The target was a bacterial dienelactone hydrolase domain-containing protein, possibly represented by a single domain, and the binder was a 66-residue minibinder.

Target sequence: MRQIQNLLINGLHGRPVITDVYYHQTGKPKPVVVFSHGFKGFKDWGAWHLVAQQFAGAGFVFALFNFSYNGTTLEKPDEFADLEAFGNNNYSIELDDLGVVIDHLLNSNGIVPESEIDTRKLFLCGHSRGGGLTILKAREDRRVTGIATWAGVCSYHRHISQGNAVEEWRKKGVVYIQNARTQQQMPLYFQLYENTMQNMNRLHIEEAAKSLQCPLLIVHGTADPVVLYEEAEMLHQWQPDSQLLPIPDANHVFGMRHPWTGNELPPHAQTMTNATIDFFKNLP

Starting binder sequence: MIEKILERLEKYLPPKKLEQVKKLAEENKDIEDFFDAVYDKFGDAGVNIEKYNKDGNEDYTITFFV

Here is the predicted structure of the unmutated complex.
């Protein structure tokens, strides 16, 4: 199995998009899957590497990356060592980052030889916030031929528009969330709200889902307290041709945690992975 | 104090998420225990709990980010 780690891809916003790629060198064109991590996530979180290995073993070129403003660094790819970047992130930056990763992978001069890539079979998957990005990207990029969401959000603007809290955020310019694992105070600058509202046409997940031109698999835990299962039902309602796969009793992370020890996925994450592999393999 | 927080959340939270927060409030009558339970339950999200002082009265907001 070929593993490329910490490839530097130039971003559009002054920071690199650090990318890993997993595949078997077969000399045969293979479909491409690009994974987008969620909020307070990163490519080396939990067991994403085991997910990547299973996709590669199933005959995909699998890429996952750190969003350029996710707060990690090349030197510390699993720590939030750059909180200013974290605070200056927004959904437009992340959507652009996903685009530059796709562009790199499908380029004949990209890190994966063109003999290993079937450019007609580009799939996206995303976890949580990253699920929304897969839907939005599939609307704006005709190269995308199928997508899956894993505990994906159905909206960005509804999650950041919480009544009088917006006016305090505007006044102070920042709110802080606690990272319970690290005890860090994580900034969210008000530019996140402003960018979201100013770019609603591009960032409107509901409208993207309604107009989607490719197959969609929606995988969601019924016991998810972070992104309620009802958000998966909304996505399915907006795109009735989608497949909705509930995982009974699964939580937001499908039983994963960070760090992850061992070489096996937990049962819910294994179900998610198997279902997504089967879904993409059965697409024309 | 907790009741006031729940009344504000009712205006913005989806009913099922509000039900989960109300259950934590029933199980944790002390305000600090309640906040700890919110962080524990929703720790995979961004949770902001912010204290206000208004005319000598203590008040709080709880915000959830994704």
């Amino acid at each position: 199995m070929r593993q490329i780690q910490n490839l530097l891809i130039n971003g559009l916003h002054g920071r690199p998009v650090i990318t890993d790629v997993y595949y078997h060198q077969t000399g045969k064109p293979k479909p491409v899957v690009v994974f987008s991590h969620g909020f307070k996530g990163f490519k080396d979180w939990g067991a994403w590497h085991l997910v990547a290995q299973q996709f590669a073993g199933a005959g995909f070129v699998f890429a996952l990356f750190n969003f350029s403003y996710n707060g990690t660094t090349l030197e510390k790819p699993d720590e939030f060592a750059d909180l200013e970047a974290f605070g200056n992130n927004n959904y437009s930056i992340e959507l652009d980052d996903l685009g530059v990763v796709i562009d790199h992978l499908l380029n004949s001069n990209g890190i994966v030889p063109e003999s290993e890539i079937d450019t007609r079979k580009l799939f996206l998957c995303g976890h949580s916030r990253g699920g929304g990005l897969t839907i939005l990207k599939a609307r704006e990029d005709r190269r995308v031929t199928g997508i899956a969401t894993w505990a994906g959000v159905c909206s960005y603007h509804r999650h950041i528009s919480q009544g009088n809290a917006v006016e305090e955020w505007r006044k102070k310019g920042v709110v802080y969330i606690q990272n319970a694992r690290t005890q860090q105070q994580m900034p969210l600058y008000f530019q996140l709200y402003e960018n979201t509202m100013q770019n609603m046409n591009r960032l409107h997940i509901e409208e993207a889902a309604k107009s989607l031109q490719c197959p969609l698999l929606i995988v969601h835990g019924t016991a998810d307290p972070v992104v309620l299962y009802e958000e998966a039902e909304m996505l399915h309602q907006w795109q009735p041709d989608s497949q909705l796969l509930p995982i009974p009793d699964a939580n937001h992370v499908f039983g994963m945690r960070h760090p992850w020890t061992g070489n096996e996925l937990p049962p819910h994450a294994q179900t998610m992975t198997n279902a997504t592999i089967d879904f993409f393999k059965n697409l024309p | 104090m907790i009741e006031k927080i729940l009344e504000r959340l009712e205006k913005y939270l989806p009913p099922k998420k509000l039900e989960q927060v109300k259950k934590l409030a029933e199980e944790n009558k002390d305000i600090e225990d309640f906040f700890d339970a919110v962080y524990d339950k929703f720790g995979d999200a961004g949770v902001n709990i912010e204290k206000y002082n208004k005319d000598g009265n203590e008040d709080y907001t709880i915000t959830f980010f994704v």

The target site comprised a hydrophobic patch (F39, I160, W169, V175, I177, L188), the neighboring Q162–A165 segment, and a loop around P225 and V226. Structures and outcomes were computed rather than measured, with each change's effect inferred from a predicted interface. Each step was compared with the reference, the best design up to that point.

The first step, Y52F with T63A, came out ahead in the prediction and became the reference. In the binder's first strand, F52 lay against target E168 as the tyrosine had. In the second strand, A63 only grazed target Q162 and A165, whereas threonine had packed against Q162. Both changes removed a hydroxyl, but the contacts did not explain the gain.

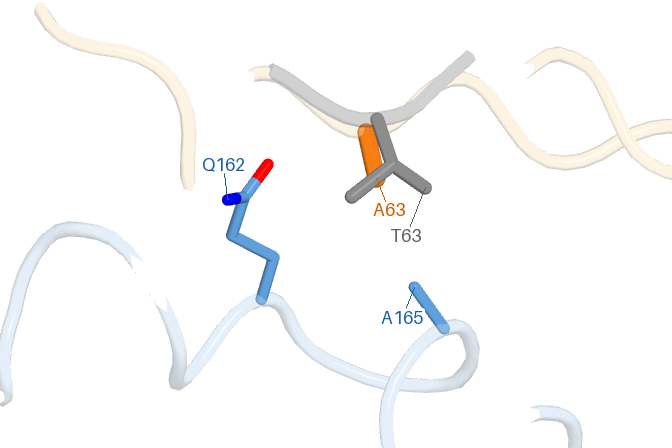
T63A near target Q162 and A165, with the old side chain gray, the new one orange and target residues blue. Each close-up shows one of several predicted models, with close polar atoms joined by dashes; the text follows the consensus of the predictions, so the two can differ.

F42Y, G46I and N48W together were predicted to weaken binding greatly, with no reliable pose, and were discarded. Binder F42, in the third helix, had rested on target P225. In the first strand, G46 had lain near target F39, K40 and I177, and N48 had hydrogen-bonded to the backbone of target Y176. The larger side chains may have crowded this strand's approach.

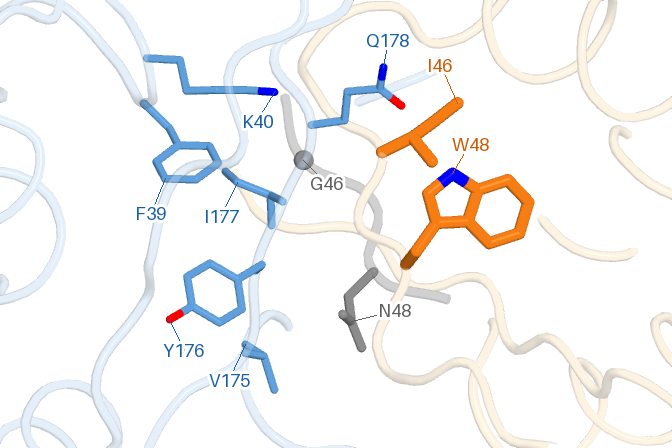
N48W and G46I with target F39, K40 and V175–Q178.

Y39R, in the third helix, was predicted to stabilize the complex and was carried forward. Both tyrosine and arginine made only marginal contact with target Q178, so the improvement had no evident structural cause.

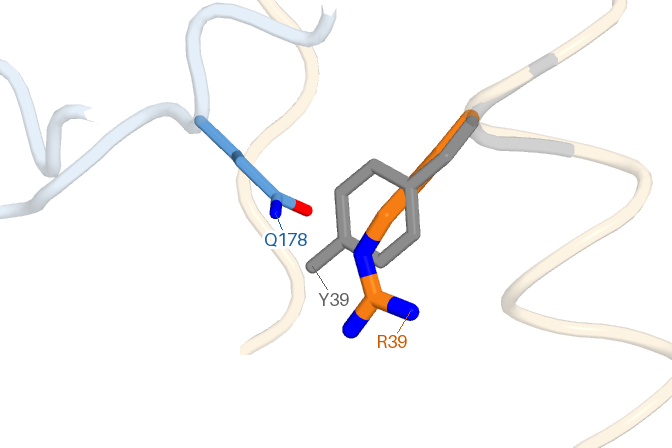
Y39R beside target Q178.

With F65L, the design fell far behind in the prediction and was rejected. The phenylalanine, in the binder's second strand, had nestled among target F39, W169, V175 and L188, whereas the variant could not be placed confidently. Leucine is also hydrophobic, which suggested that this patch needed the size or flat face of a ring.

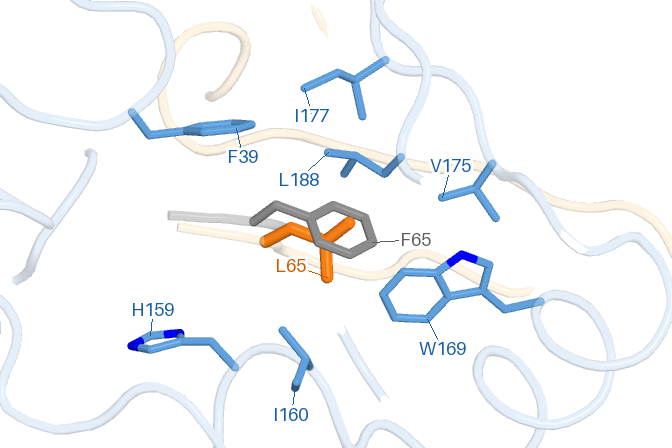
F65L among target F39, I160, W169, V175 and L188.

V47K was expected to give a much weaker binder and was not kept. The first-strand valine had only brushed target Y176, I177 and Q178, and the lysine variant lacked a dependable pose. Valine favors strands, so its loss may have disturbed the binder's own structure.

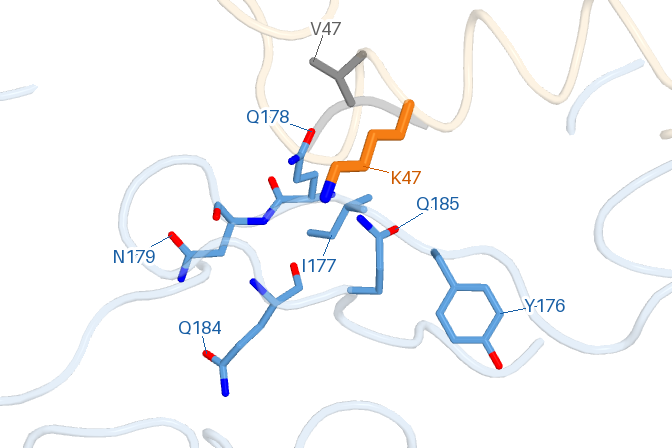
V47K laid onto the earlier design's pose, near target Y176, I177 and Q178.

Combining Q20M, R39L and V66F left predicted binding essentially unchanged, and the reference stood. Binder M20, in the second helix, packed on target P225, which glutamine had scarcely reached, while L39 stayed peripheral. At the C-terminus, F66 retained backbone hydrogen bonds to target Y91 and R129 and contact with H159, but exchanged V153 for V226 and V227. Some packing was lost elsewhere, so gains and losses may have cancelled.

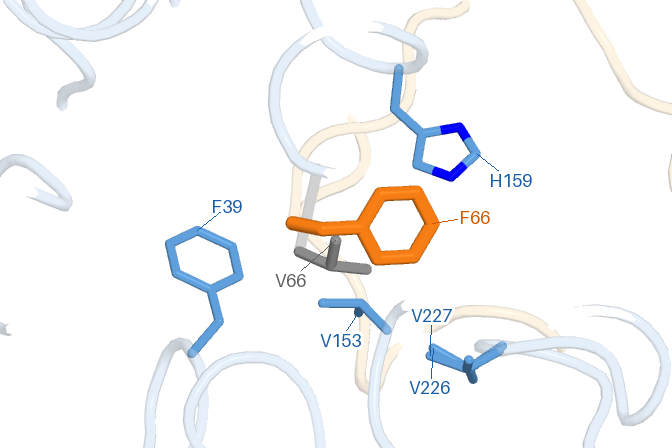
V66F with target V153, H159, V226 and V227.

The step introducing R8L, E50R and F64W was predicted to destabilize the complex severely and was dropped. No trustworthy pose emerged. Binder R8 had been marginal to the interface, F64 had made a backbone hydrogen bond to target Q162, and E50, in the first strand, had formed a salt bridge with target K172. Placing arginine opposite that lysine was a plausible liability, although it was not tested alone.

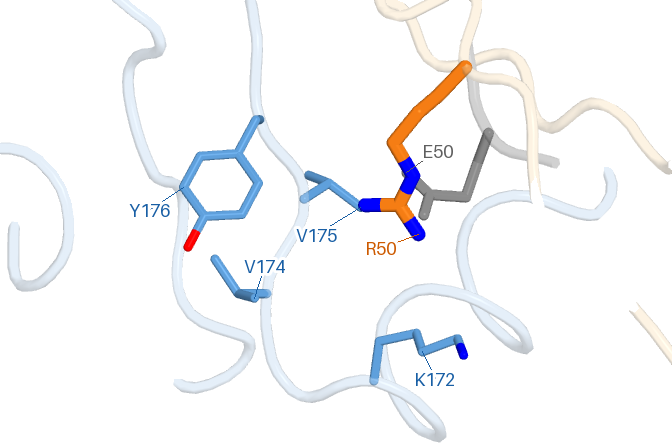
E50R near target K172 and V174–Y176.

F65V came out far behind in the prediction and was set aside. Valine still touched target F39 and L188 but lost W169 and V175. As with leucine, a smaller aliphatic side chain appeared unable to span the patch.

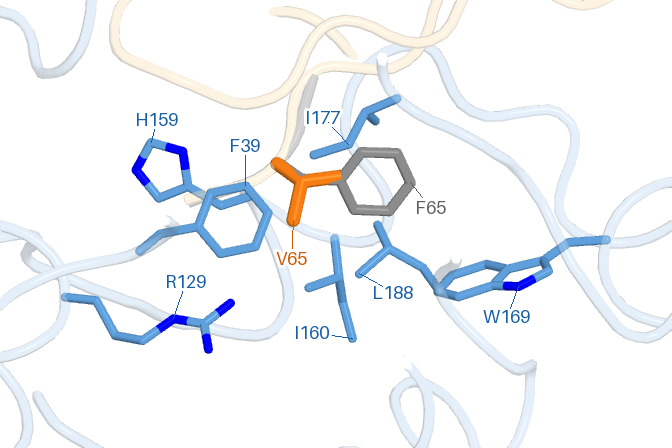
F65V with target F39, I160, W169 and L188.

A much weaker binder was expected from P14V, E50Y and V66W, which were not adopted. The pose was too uncertain to interpret. These changes removed a loop proline that had rested on target L228, eliminated the charge paired with target K172, and enlarged the terminal residue beside target V153 and H159. Any of them could have contributed.

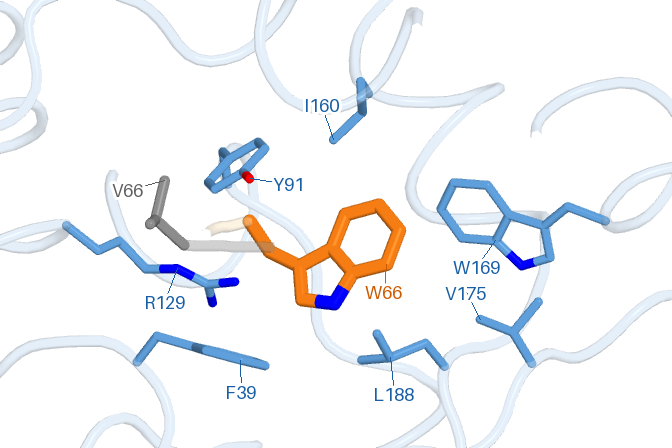
V66W with target F39, Y91, R129, I160 and W169.

Y12E with K16A was predicted to weaken binding, so the reference was retained. In the first helix, E12 only skimmed target Q162–N164, where tyrosine had packed on Q162 and G163. In the second helix, A16 gave up lysine's salt bridge to target E230. Some contacts with target K172 also disappeared, and the cost could not be assigned to either change.

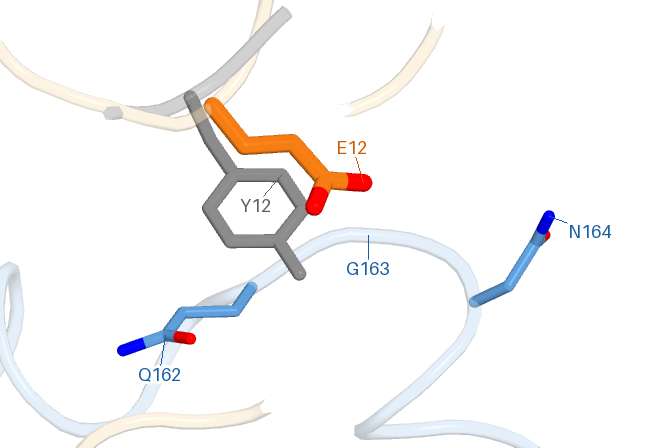
Y12E beside target Q162, G163 and N164.

The pairing of K17Y and A45I fell well behind in the prediction and was abandoned. Binder Y17, in the second helix, gained hydrogen bonds to target E231 and the L228 backbone. However, I45 lost the backbone hydrogen bond that alanine had made from its loop to target K40. The binder's K16 salt bridge and F42 packing also vanished, so the new contacts apparently came at the expense of established ones.

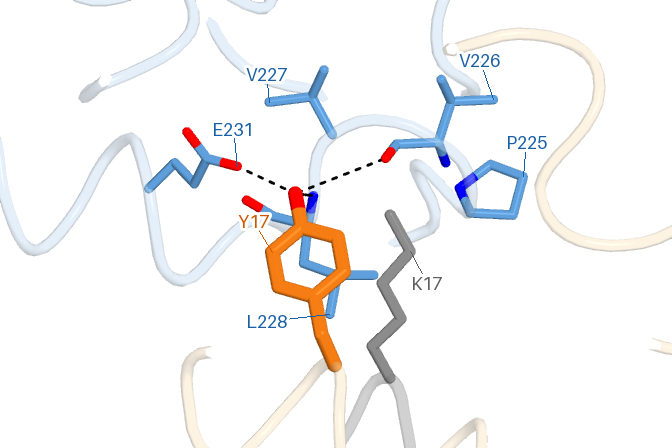
K17Y with target P225–L228 and E231.

F42L and G46W were together predicted to destabilize the complex markedly and were discarded. The variant had no credible pose. Leucine removed the ring that had rested on target P225, and tryptophan added bulk near target F39 and I177. As with G46I, crowding was a possible cause.

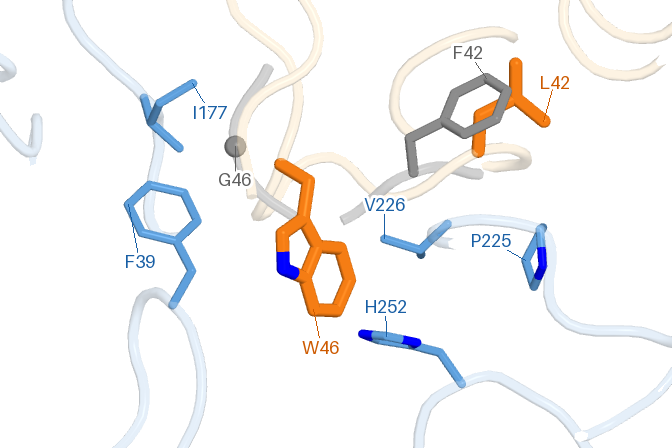
G46W and F42L with target F39, I177, P225 and V226.

Y12E, Q20M and F65Y together were predicted to strengthen binding greatly, and this design became the reference. Binder E12 now hydrogen-bonded to target Q162 and the N164 backbone, and M20 again packed on target P225. Y65 preserved an aromatic ring against target W169, V175 and L188, trading F39 for I160. Binder K41, D44 and I62 gained contacts with target P225, H252 and Q162, respectively, although some contacts with K172 and V175 were lost. Since Y12E and Q20M had each appeared without a net gain, F65Y or the combination may have been responsible.

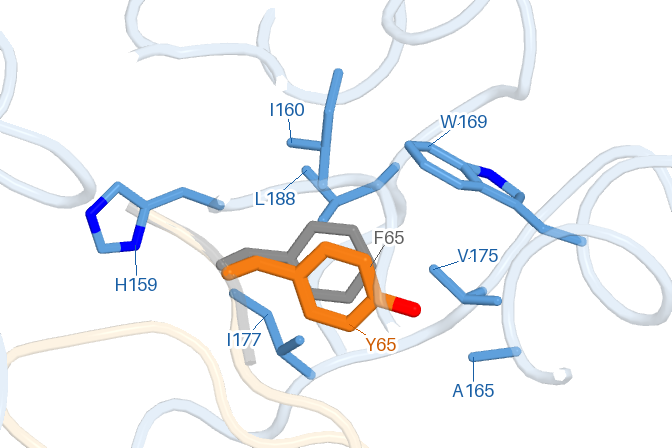
F65Y among target I160, W169, V175 and L188.

G46L with I62Q was expected to bind far more weakly and was rejected. Its placement was uncertain. Binder I62, in the second strand, had hydrogen-bonded to target Q162 through its backbone, and glutamine may have supported that strand less well. Leucine again added bulk at position 46, though no change there had been tested alone.

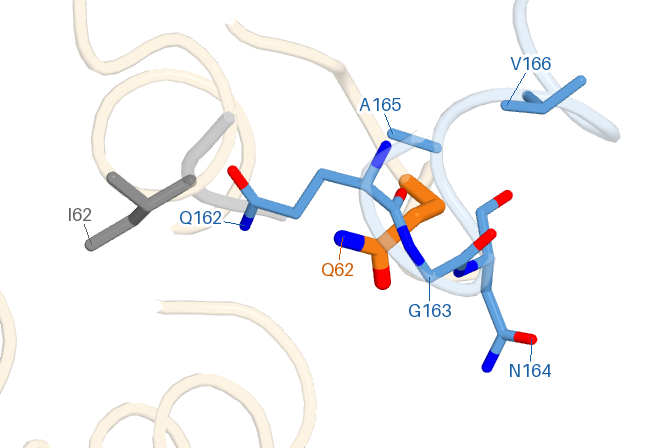
I62Q laid onto the earlier design's pose, near target Q162–V166.

The prediction put K17Y, M20Y and F42V far behind, and they were not retained. All three positions had faced the same target loop, with binder K17 hydrogen-bonding to the V226 backbone and binder M20 and F42 lying against P225. Reshaping them together may have spoiled that fit, but no reliable pose was available to show it.

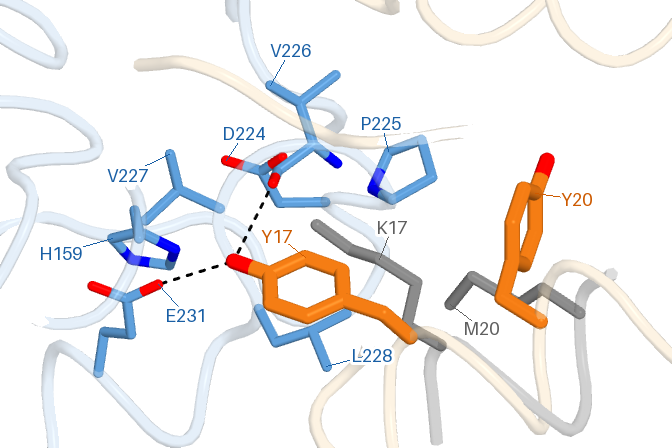
K17Y and M20Y with target D224–L228 and E231.

L13A with F42L was predicted to weaken binding substantially, leaving the reference in place. Binder A13, in a loop, lost leucine's packing on target Q162, and L42 hardly reached target P225. The binder shifted, bringing its P14 against target H159 and I160 and breaking the hydrogen bond from its K17 to target V226. The larger side chains had probably helped hold it in position.

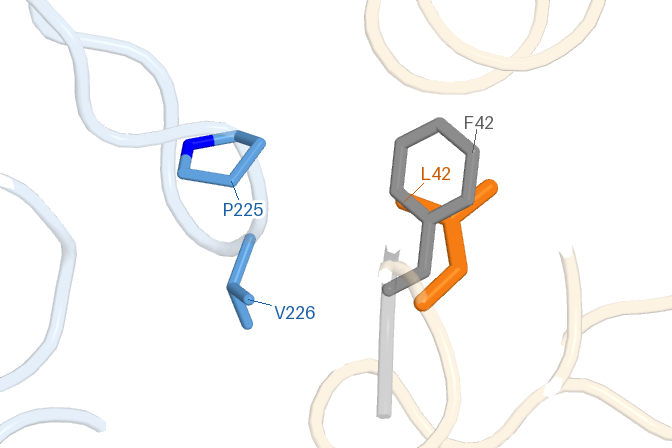
F42L beside target P225 and V226.

The best design carried Y12E, Q20M, Y39R, Y52F, T63A and F65Y. It came out far ahead of the start in the prediction, with a confidently modelled interface.

Final binder sequence: MIEKILERLEKELPPKKLEMVKKLAEENKDIEDFFDAVRDKFGDAGVNIEKFNKDGNEDYTIAFYV

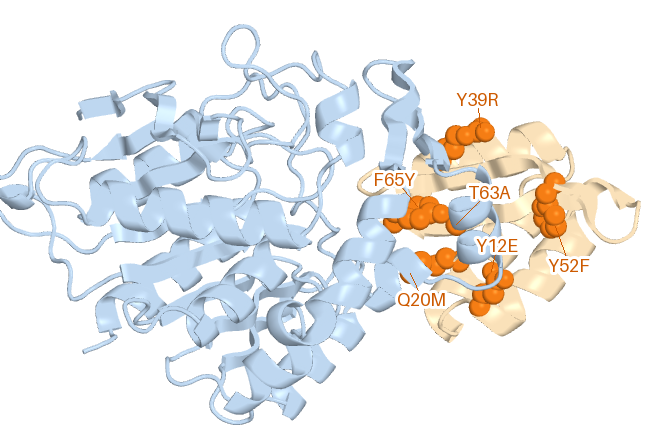
The final complex, with the target pale blue, the binder pale orange and side chains differing from the start as orange spheres.

Overall, the predictions favored an aromatic residue at binder position 65 against target W169, V175 and L188, and disfavored smaller aliphatic residues there. Evidence from combined changes also supported phenylalanine at 42 against target P225, leucine at 13 against target Q162, and the salt bridges from binder K16 to target E230 and binder E50 to target K172. Glutamate at 12 and methionine at 20 suited the best design, while arginine was preferred to tyrosine at 39. Backbone hydrogen bonds from binder residues 43, 45, 62, 64 and 66 completed the modelled interface. The predictions argued against bulk at 45 or 46, lysine at 47, and new contacts gained by displacing existing ones.